# Designing a minibinder for bacterial Endonuclease V

The target is bacterial Endonuclease V, an enzyme that cuts nucleic acids containing deaminated bases. Its site for the binder combines an exposed strand with a neighboring helical surface, where hydrophobic side chains are bordered by charged ones.

Target sequence: MILAVDVHYQKEAAIVGGVLFRGWHDAKPLKELVISCSITDNYIPGQFYRRELPCIAALLQQVSESLECIVIDGFVYLGRTREPGLGKHLRDMLDQKVVVIGVAKTPFRDTPKSCEVLRGNSRNPLYVTADGMKEDRARFLIKNMHGKNRVPTLLKYVDRLCKADVSHY

Starting minibinder, 69 residues: MKIIPVEFSDKVAEILYKYIIKHYKKYLKAKKEGKKKKAKYHFDDFLYFKKLYKKIKKENKERRKKEKQ

Co-folded model of the target and the binder:
């Protein structure tokens, strides 16, 4: 099973979205997960993974299916120096048992061209990094995900889930 | 789908505890090797996640206490 995750922060909560799917070409999720986690007022700039990791761990506790891969909105490795990004921290927190693919929509400073993936007719690449899988394979899988647009259907789906209006109930 | 409020469970705390230990070990290694920036990076993460772990454990203990009332 493959899980795509994303986190959106609001004033009092982190909204964590998850989309579970079986095949890389799937157009529809098998399961959708949206949770909210209370966040502290102690924001620490420049260290997004600190807040995001517990939220993702909380979402994972809601998943009973065996996971082979997690796809995140962000980087596994940052820049040419390949410093650990959110994805590397996540995989290390999970004892390196699950493949992590990072799909970023904006470049990090000094992002290598080899990370770039062009989809559809878009001239604006996605930036793909991975741990537990060869990055060439990860780029191939992301390039061939369902959809004709820059962002794969299911990755856009999870992004929309975590941006739902929380005032509605 | 409705958004489900989720408290950080003791299982989340357990995952964080293992991660805290990994950071402390990496801090000790970096300190021994004289890599001050790397040592500070791991020590700061160790402190952050340790504080979060303690907060989660305290909140869950208080929640269980209220459920018994």
């Amino acid at each position: 099973m493959i899980l795509a995750v994303d986190v959106h922060y609001q004033k009092e909560a982190a909204i964590v979205g998850g989309v579970l799917f079986r095949g890389w070409h799937d157009a529809k999720p098998l399961k959708e997960l949206v949770i909210s986690c209370s966040i502290t007022d102690n924001y620490i700039p420049g260290q997004f993974y600190r807040r995001e990791l517990p939220c993702i761990a909380a979402l994972l506790q809601q998943v009973s299916e065996s996971l082979e891969c997690i796809v995140i909105d962000g980087f596994v490795y940052l820049g040419r120096t390949r410093e650990p990004g959110l994805g590397k921290h996540l995989r290390d927190m999970l004892d390196q048992k699950v493949v992590v693919i990072g799909v970023a929509k904006t470049p990090f400073r000094d992002t290598p061209k080899s990370c770039e993936v062009l989809r559809g007719n878009s001239r604006n690449p996605l930036y793909v990094t991975a741990d537990g899988m060869k990055e060439d394979r990860a780029r191939f899988l992301i390039k061939n995900m369902h959809g004709k647009n820059r962002v794969p259907t299911l990755l856009k789906y999870v992004d929309r889930l975590c941006k739902a209006d929380v005032s509605h109930y | 789908m409705k958004i489900i409020p989720v408290e950080f469970s003791d299982k989340v705390a357990e995952i964080l505890y293992k991660y805290i230990i990994k950071h402390y070990k990496k801090y000790l290694k970096a300190k021994k090797e004289g890599k001050k920036k790397k040592a500070k990076y791991h020590f700061d993460d160790f402190l952050y996640f340790k504080k979060l772990y303690k907060k989660i454990k305290k909140e869950n203990k208080e929640r269980r206490k209220k459920e018994k009332q």

Every structure and every change in binding described here comes from prediction, not measurement.

At the start, the binder's N-terminal loop forms backbone hydrogen bonds with target Val34 and Ser36, and its Phe8 rests against target Cys37, Pro54, Cys55 and Ala58. Binder helix 1 runs from target Gln61 toward Asp92 and Met93, while helix 2 faces target Tyr49 and Arg50. Each design is compared with the template, meaning the best design so far.

## K11A, Y19F and K22R

Q: What happens when helix 1 takes K11A, Y19F and K22R?

A: Computed binding goes down, and the starting template stays. Binder Phe19 still touches target Leu53 and Met93 but lacks the hydroxyl that bonded to target His89. Binder Ala11 hardly reaches target Gln61, and binder Arg22 loses the lysine's hydrogen bond to target Asp92 and salt bridge to Asp95. These losses plausibly add up, though their shares cannot be separated.

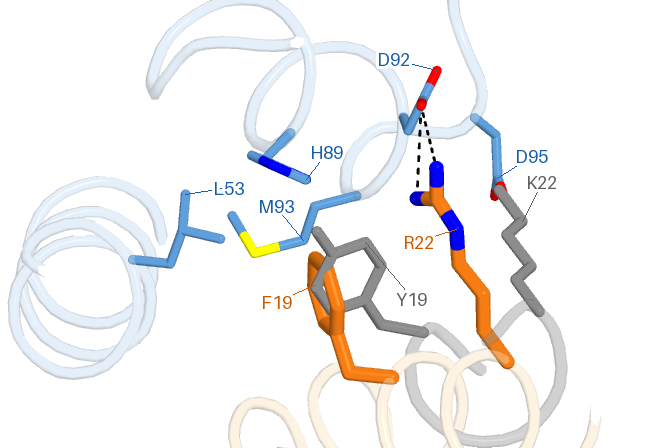
Y19F and K22R near target Leu53, His89, Asp92, Met93 and Asp95, with old side chains gray, new ones orange and target residues blue. Each close-up shows one of several predicted models, with close polar atoms joined by dashes; the text counts only contacts that most of the models share.

## I4R, K22R and Y48H

Q: How does the binder respond to I4R, K22R and Y48H?

A: Predicted affinity is about the same, so the template is unchanged. In the loop, binder Arg4 keeps the backbone bond to target Ser36 but loses the one to Val34. Binder Arg22 preserves the lysine's bonds to target Asp92 and Asp95, and binder His48 lies against target Arg50 as the tyrosine did. The new residues seem largely to repeat the work of the old.

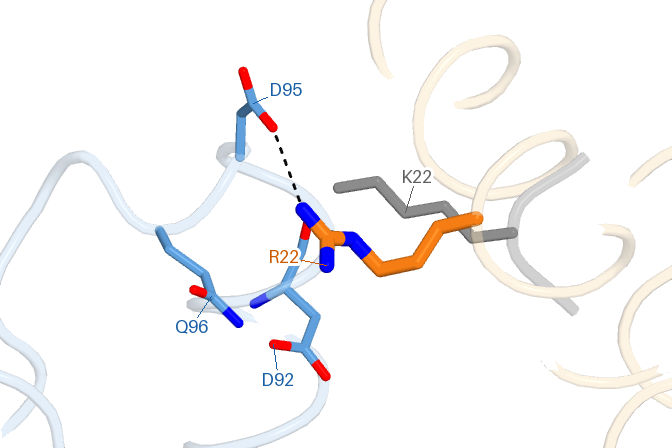
K22R beside target Asp92, Asp95 and Gln96.

## S9Q, K11Y and V12I

Q: What do S9Q, K11Y and V12I do around the start of helix 1?

A: They are predicted to impair binding greatly and are dropped. In the template, binder Val12 fits against target Ala57 and Ala58, while binder Lys11 contacts target Gln61 and binder Ser9 only grazes it. All three replacements are larger, so crowding is possible, but the design has no reliable placement on the target to confirm it.

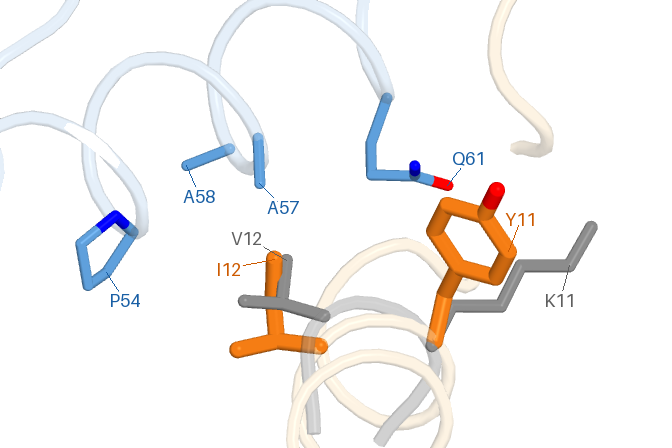
V12I and K11Y laid onto the template's pose, near target Pro54, Ala57, Ala58 and Gln61.

## V12A, Y19N and F49I

Q: How do V12A, Y19N and F49I fare across the two helices?

A: Predicted affinity is far lower, and the template stands. Binder Val12 had covered target Ala57 and Ala58, binder Tyr19 target Leu53 and Met93, and binder Phe49 target Arg50. Shrinking all three probably removes much of the buried surface, although the new binding geometry is uncertain.

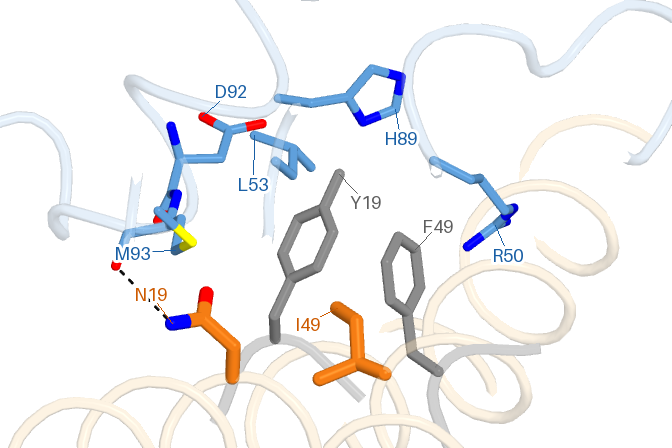
Y19N and F49I with target Arg50, Leu53, His89, Asp92 and Met93.

## I4Y, P5L and Y48E

Q: What follows from I4Y and P5L in the loop, with Y48E in helix 2?

A: The combination is computed to be unfavorable and is set aside. Binder Tyr4 retains the backbone bonds to the target strand, binder Leu5 is as peripheral as the proline, and binder Glu48 still touches target Arg50, without forming a salt bridge. Elsewhere, the binder's N terminus loses some packing while its helices gain some. The contacts do not clearly explain the decline.

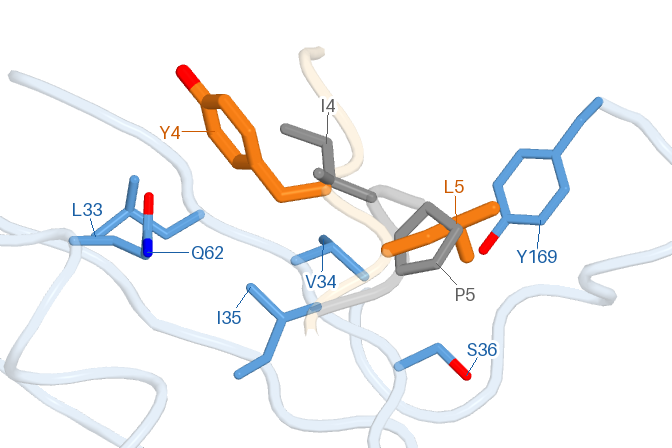
I4Y and P5L along target Leu33, Val34, Ile35 and Ser36.

## V6Q, D45N and K55E

Q: Which way do V6Q, D45N and K55E move computed binding?

A: It goes down, so none is kept. The design cannot be placed with confidence, but the old contacts suggest reasons. Binder Val6 offered a nonpolar surface to target Ile35, which glutamine would match less well. Binder Asp45 formed a salt bridge with target Arg50, which neutral asparagine cannot do. Binder Lys55 only brushed target Thr40.

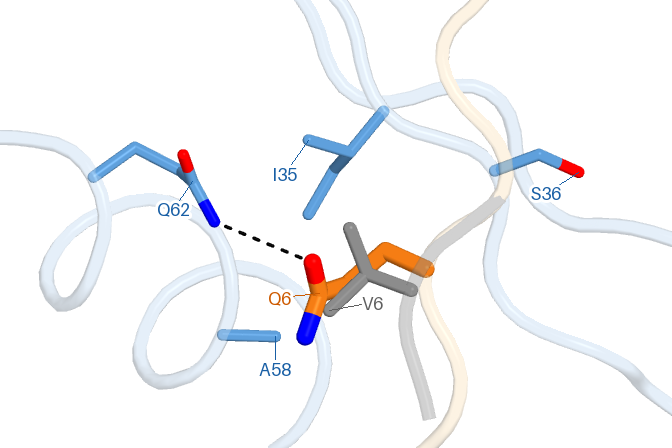
V6Q near target Ile35, Ser36, Ala58 and Gln62.

## I4L, V6L and K11G

Q: What is the effect of I4L, V6L and K11G?

A: Computed binding holds about level, and the template remains. Binder Leu6 keeps the valine's contact with target Ile35 and backbone bond to Ser36, and also reaches target Gln62. Binder Leu4 loses the backbone bond to target Val34, and binder Gly11 nearly loses touch with target Gln61. Position 6 appears to have room for a larger hydrophobic side chain.

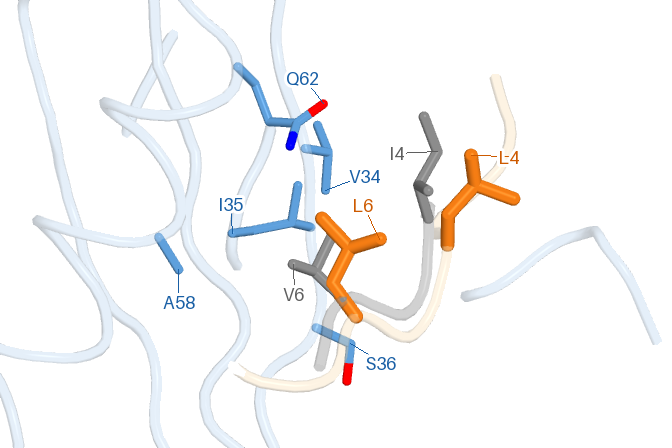
V6L and I4L beside target Val34, Ile35, Ser36 and Gln62.

## S9A, D44E and D45H

Q: How does a design with S9A, D44E and D45H compare?

A: It is far inferior by the score and is discarded. Binder Ser9 and Asp44 scarcely met the target, whereas binder Asp45 hydrogen-bonded to target Tyr49 and paired with Arg50. Replacing that compact acid with a mostly neutral ring is the likeliest cause, but this is an inference without a dependable model of the complex.

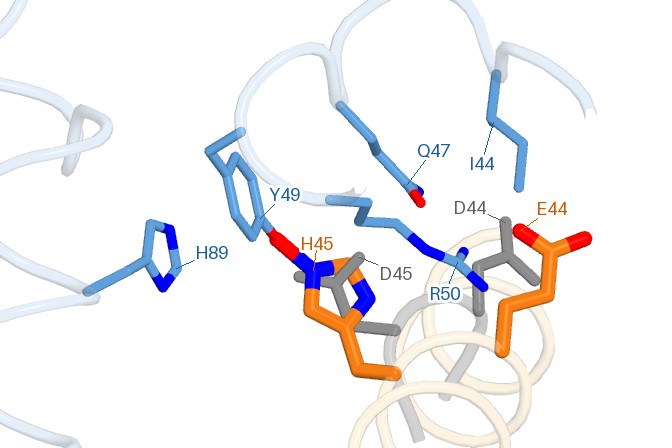
D45H and D44E near target Gln47, Tyr49, Arg50 and His89.

## P5I, I15Y and Y48W

Q: What comes of P5I, I15Y and Y48W?

A: Predicted affinity is lower, leaving the template in place. Binder Ile15 had rested on target Met93 and binder Tyr48 on target Arg50, while binder Pro5 made little contact. Larger aromatic groups may fit poorly at the two helical positions, but where they would sit is unresolved.

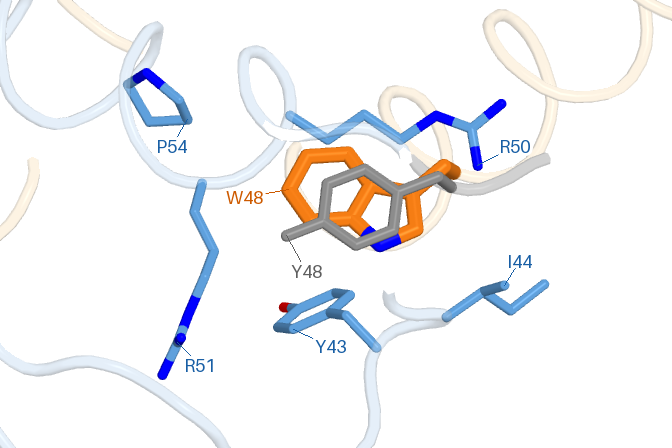
Y48W among target Tyr43, Ile44, Arg50, Arg51 and Pro54.

## F8L, Y19F and L52Q

Q: Where do F8L, Y19F and L52Q leave the binder?

A: Computed binding goes down sharply, and the substitutions are dropped. Binder Phe8 and Leu52 both covered target Pro54, with the ring also spanning target Cys37, Cys55 and Ala58. A smaller leucine and a polar glutamine may leave this patch poorly filled, and Y19F removes the hydroxyl that bonded to target His89. No trustworthy bound structure emerges to distinguish these effects.

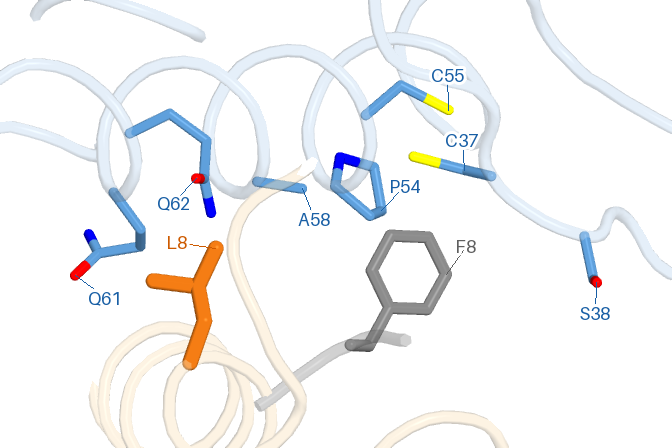
F8L laid onto the template's pose, among target Cys37, Pro54, Cys55 and Ala58.

## K11R, D44H and D45N

Q: What results from K11R together with D44H and D45N?

A: The set is computed to be strongly unfavorable and is not retained. K11R conserves the charge of the residue next to target Gln61, but the other substitutions remove two acids near target Arg50, including its salt-bridge partner, binder Asp45. Lost charge pairing is a reasonable explanation, though the modelled arrangement is too uncertain to show it.

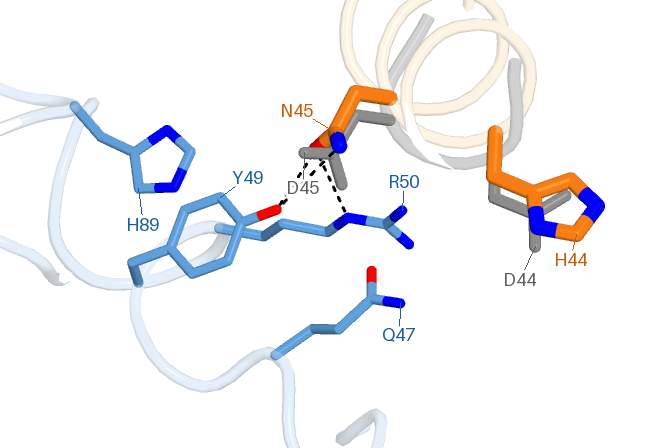
D45N and D44H with target Gln47, Tyr49, Arg50 and His89.

## I4R, K22R and K26F

Q: What happens when I4R and K22R come with K26F?

A: Predicted affinity is higher, and this design becomes the template. Binder Phe26 gives up the lysine's salt bridge to target Asp92 and has no stable contact. Binder Arg22 takes over that partner, in place of the lysine's bridge to target Asp95. Binder Arg4 loses the backbone bonds to the target strand.

These contacts do not readily explain the gain. The earlier, neutral design with I4R and K22R points toward K26F, but it also carried Y48H, so the comparison is imperfect.

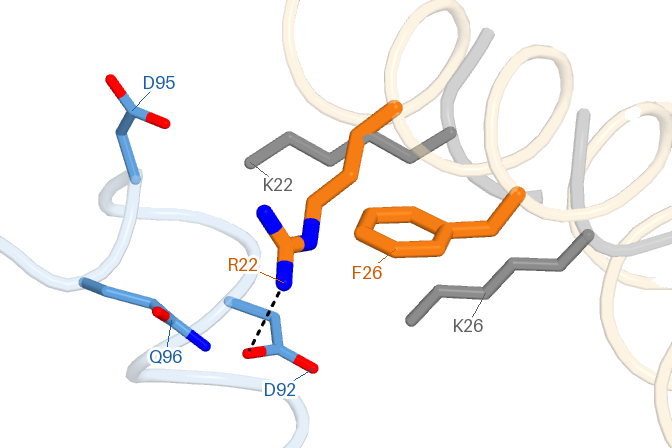
K22R and K26F near target Asp92, Asp95 and Gln96.

## R4T, F49R and K55D

Q: How does the new template take R4T, F49R and K55D?

A: The design is far inferior by the score, so the template stays. In that template, binder Phe49 leans on target Tyr49 and Arg50, binder Lys55 hydrogen-bonds to target Thr40, and binder Arg4 makes little contact. F49R could put like charges together, and the short aspartate may not reach target Thr40. Both ideas are tentative, since the design finds no convincing position on the target.

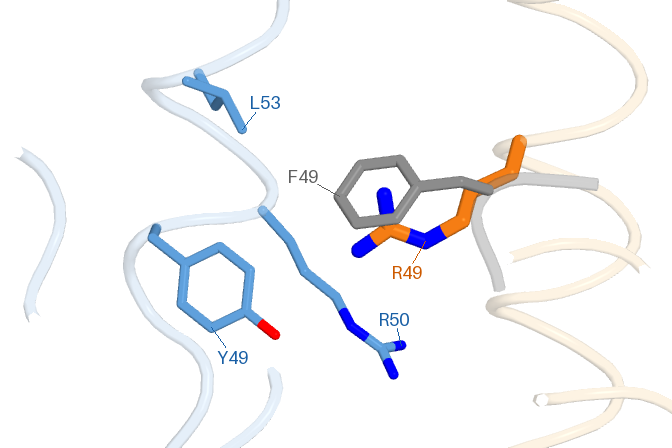
F49R beside target Tyr49, Arg50 and Leu53.

## P5Y, Y48H and K55R

Q: What do P5Y, Y48H and K55R do together?

A: They are predicted to improve binding, and all three enter the template. Binder Tyr5 contacts target Cys37, where the proline had touched Ser38. Binder His48 keeps the tyrosine's hydrogen bond to target Asp41 and contact with Arg50, while binder Arg55 bonds to the backbone of target Thr40, the lysine's partner too. Binder Phe8 and Leu52 also gain contact with that threonine, although the ring leaves target Cys55. A closer fit around this target loop may account for the gain.

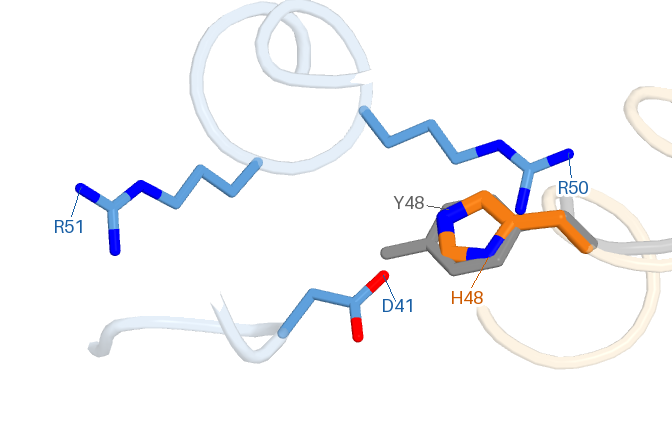
Y48H near target Asp41, Arg50 and Arg51.

## K2N, H23L and D44S

Q: How do K2N, H23L and D44S affect the design?

A: Computed binding goes up, making this the template. Binder Ser44 hydrogen-bonds to target Arg50, which the aspartate only skimmed, while binder positions 2 and 23 have no lasting contact before or after. Along helix 1, binder Arg22 moves its salt bridge from target Asp92 to Asp95, binder Phe26 settles against target Asp92, and binder Tyr19 loses its bond to target His89. The small hydroxyl may suit the arginine's position, but the helix 1 changes could also contribute.

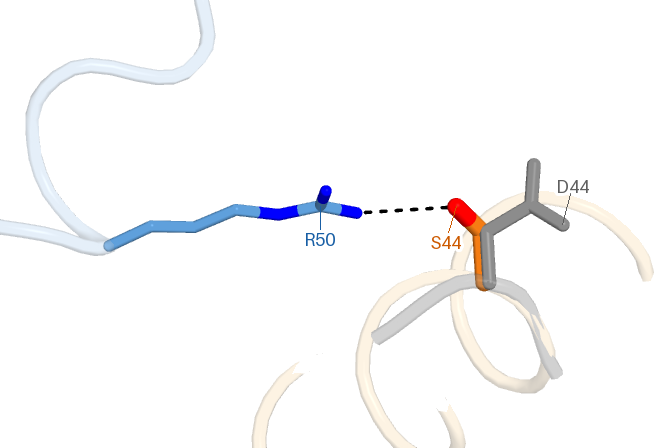
D44S beside target Arg50.

## K18G, Y19F and Y41A

Q: What is the outcome of K18G, Y19F and Y41A?

A: Predicted affinity is essentially unchanged, and the template is kept. Binder Phe19 covers target Leu53, Asp92 and Met93 just as the tyrosine does, and the hydroxyl may be dispensable now that it no longer bonds to target His89. Binder positions 18 and 41 lack stable target contacts in both designs. New hydrogen bonds from binder Glu7 and Ser9 to target Gln61 bring no evident net gain.

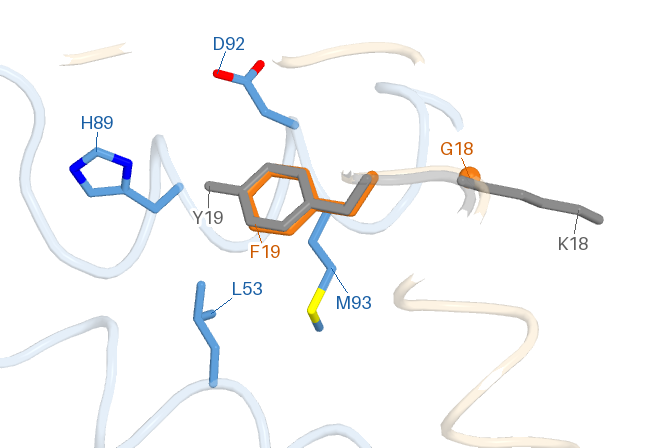
Y19F and K18G near target Leu53, His89, Asp92 and Met93.

## What this target wants from a binder

The best design is the template formed by adding K2N, H23L and D44S. It also carries I4R, P5Y, K22R, K26F, Y48H and K55R, and its predicted affinity is far higher than that of the start.

Final sequence: MNIRYVEFSDKVAEILYKYIIRLYKFYLKAKKEGKKKKAKYHFSDFLHFKKLYKRIKKENKERRKKEKQ

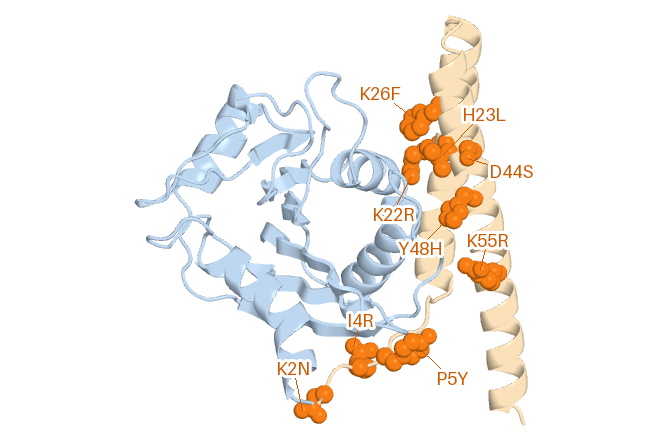
The whole final complex, with the target pale blue, the binder pale orange and side chains that differ from the start as orange spheres.

Because substitutions come in groups, preferences at single positions are inferences. The predictions favor a binder loop that pairs its backbone with target Ser36 and sets nonpolar side chains at positions 3 and 6 against target Ile35. They also favor a hydrophobic center: binder Phe8 and Leu52 over target Pro54, a compact binder Val12 against target Ala57 and Ala58, and binder Ile15 plus an aromatic ring at position 19 on target Met93.

Around target Arg50, the favored binder has an acid at 45, a phenyl ring at 49, serine at 44 and a hydrogen-bonding ring at 48. At the edges, it has positive side chains at 22, facing target Asp92 and Asp95, and at 55, facing target Thr40, along with phenylalanine at 26.

The predictions disfavor combinations that replace binder Asp45 or Phe49, resize Val12, shrink Phe8, or put polar amides at binder positions 6, 19 or 52. The computed gains all come from designs that preserve these central residues and adjust their surroundings.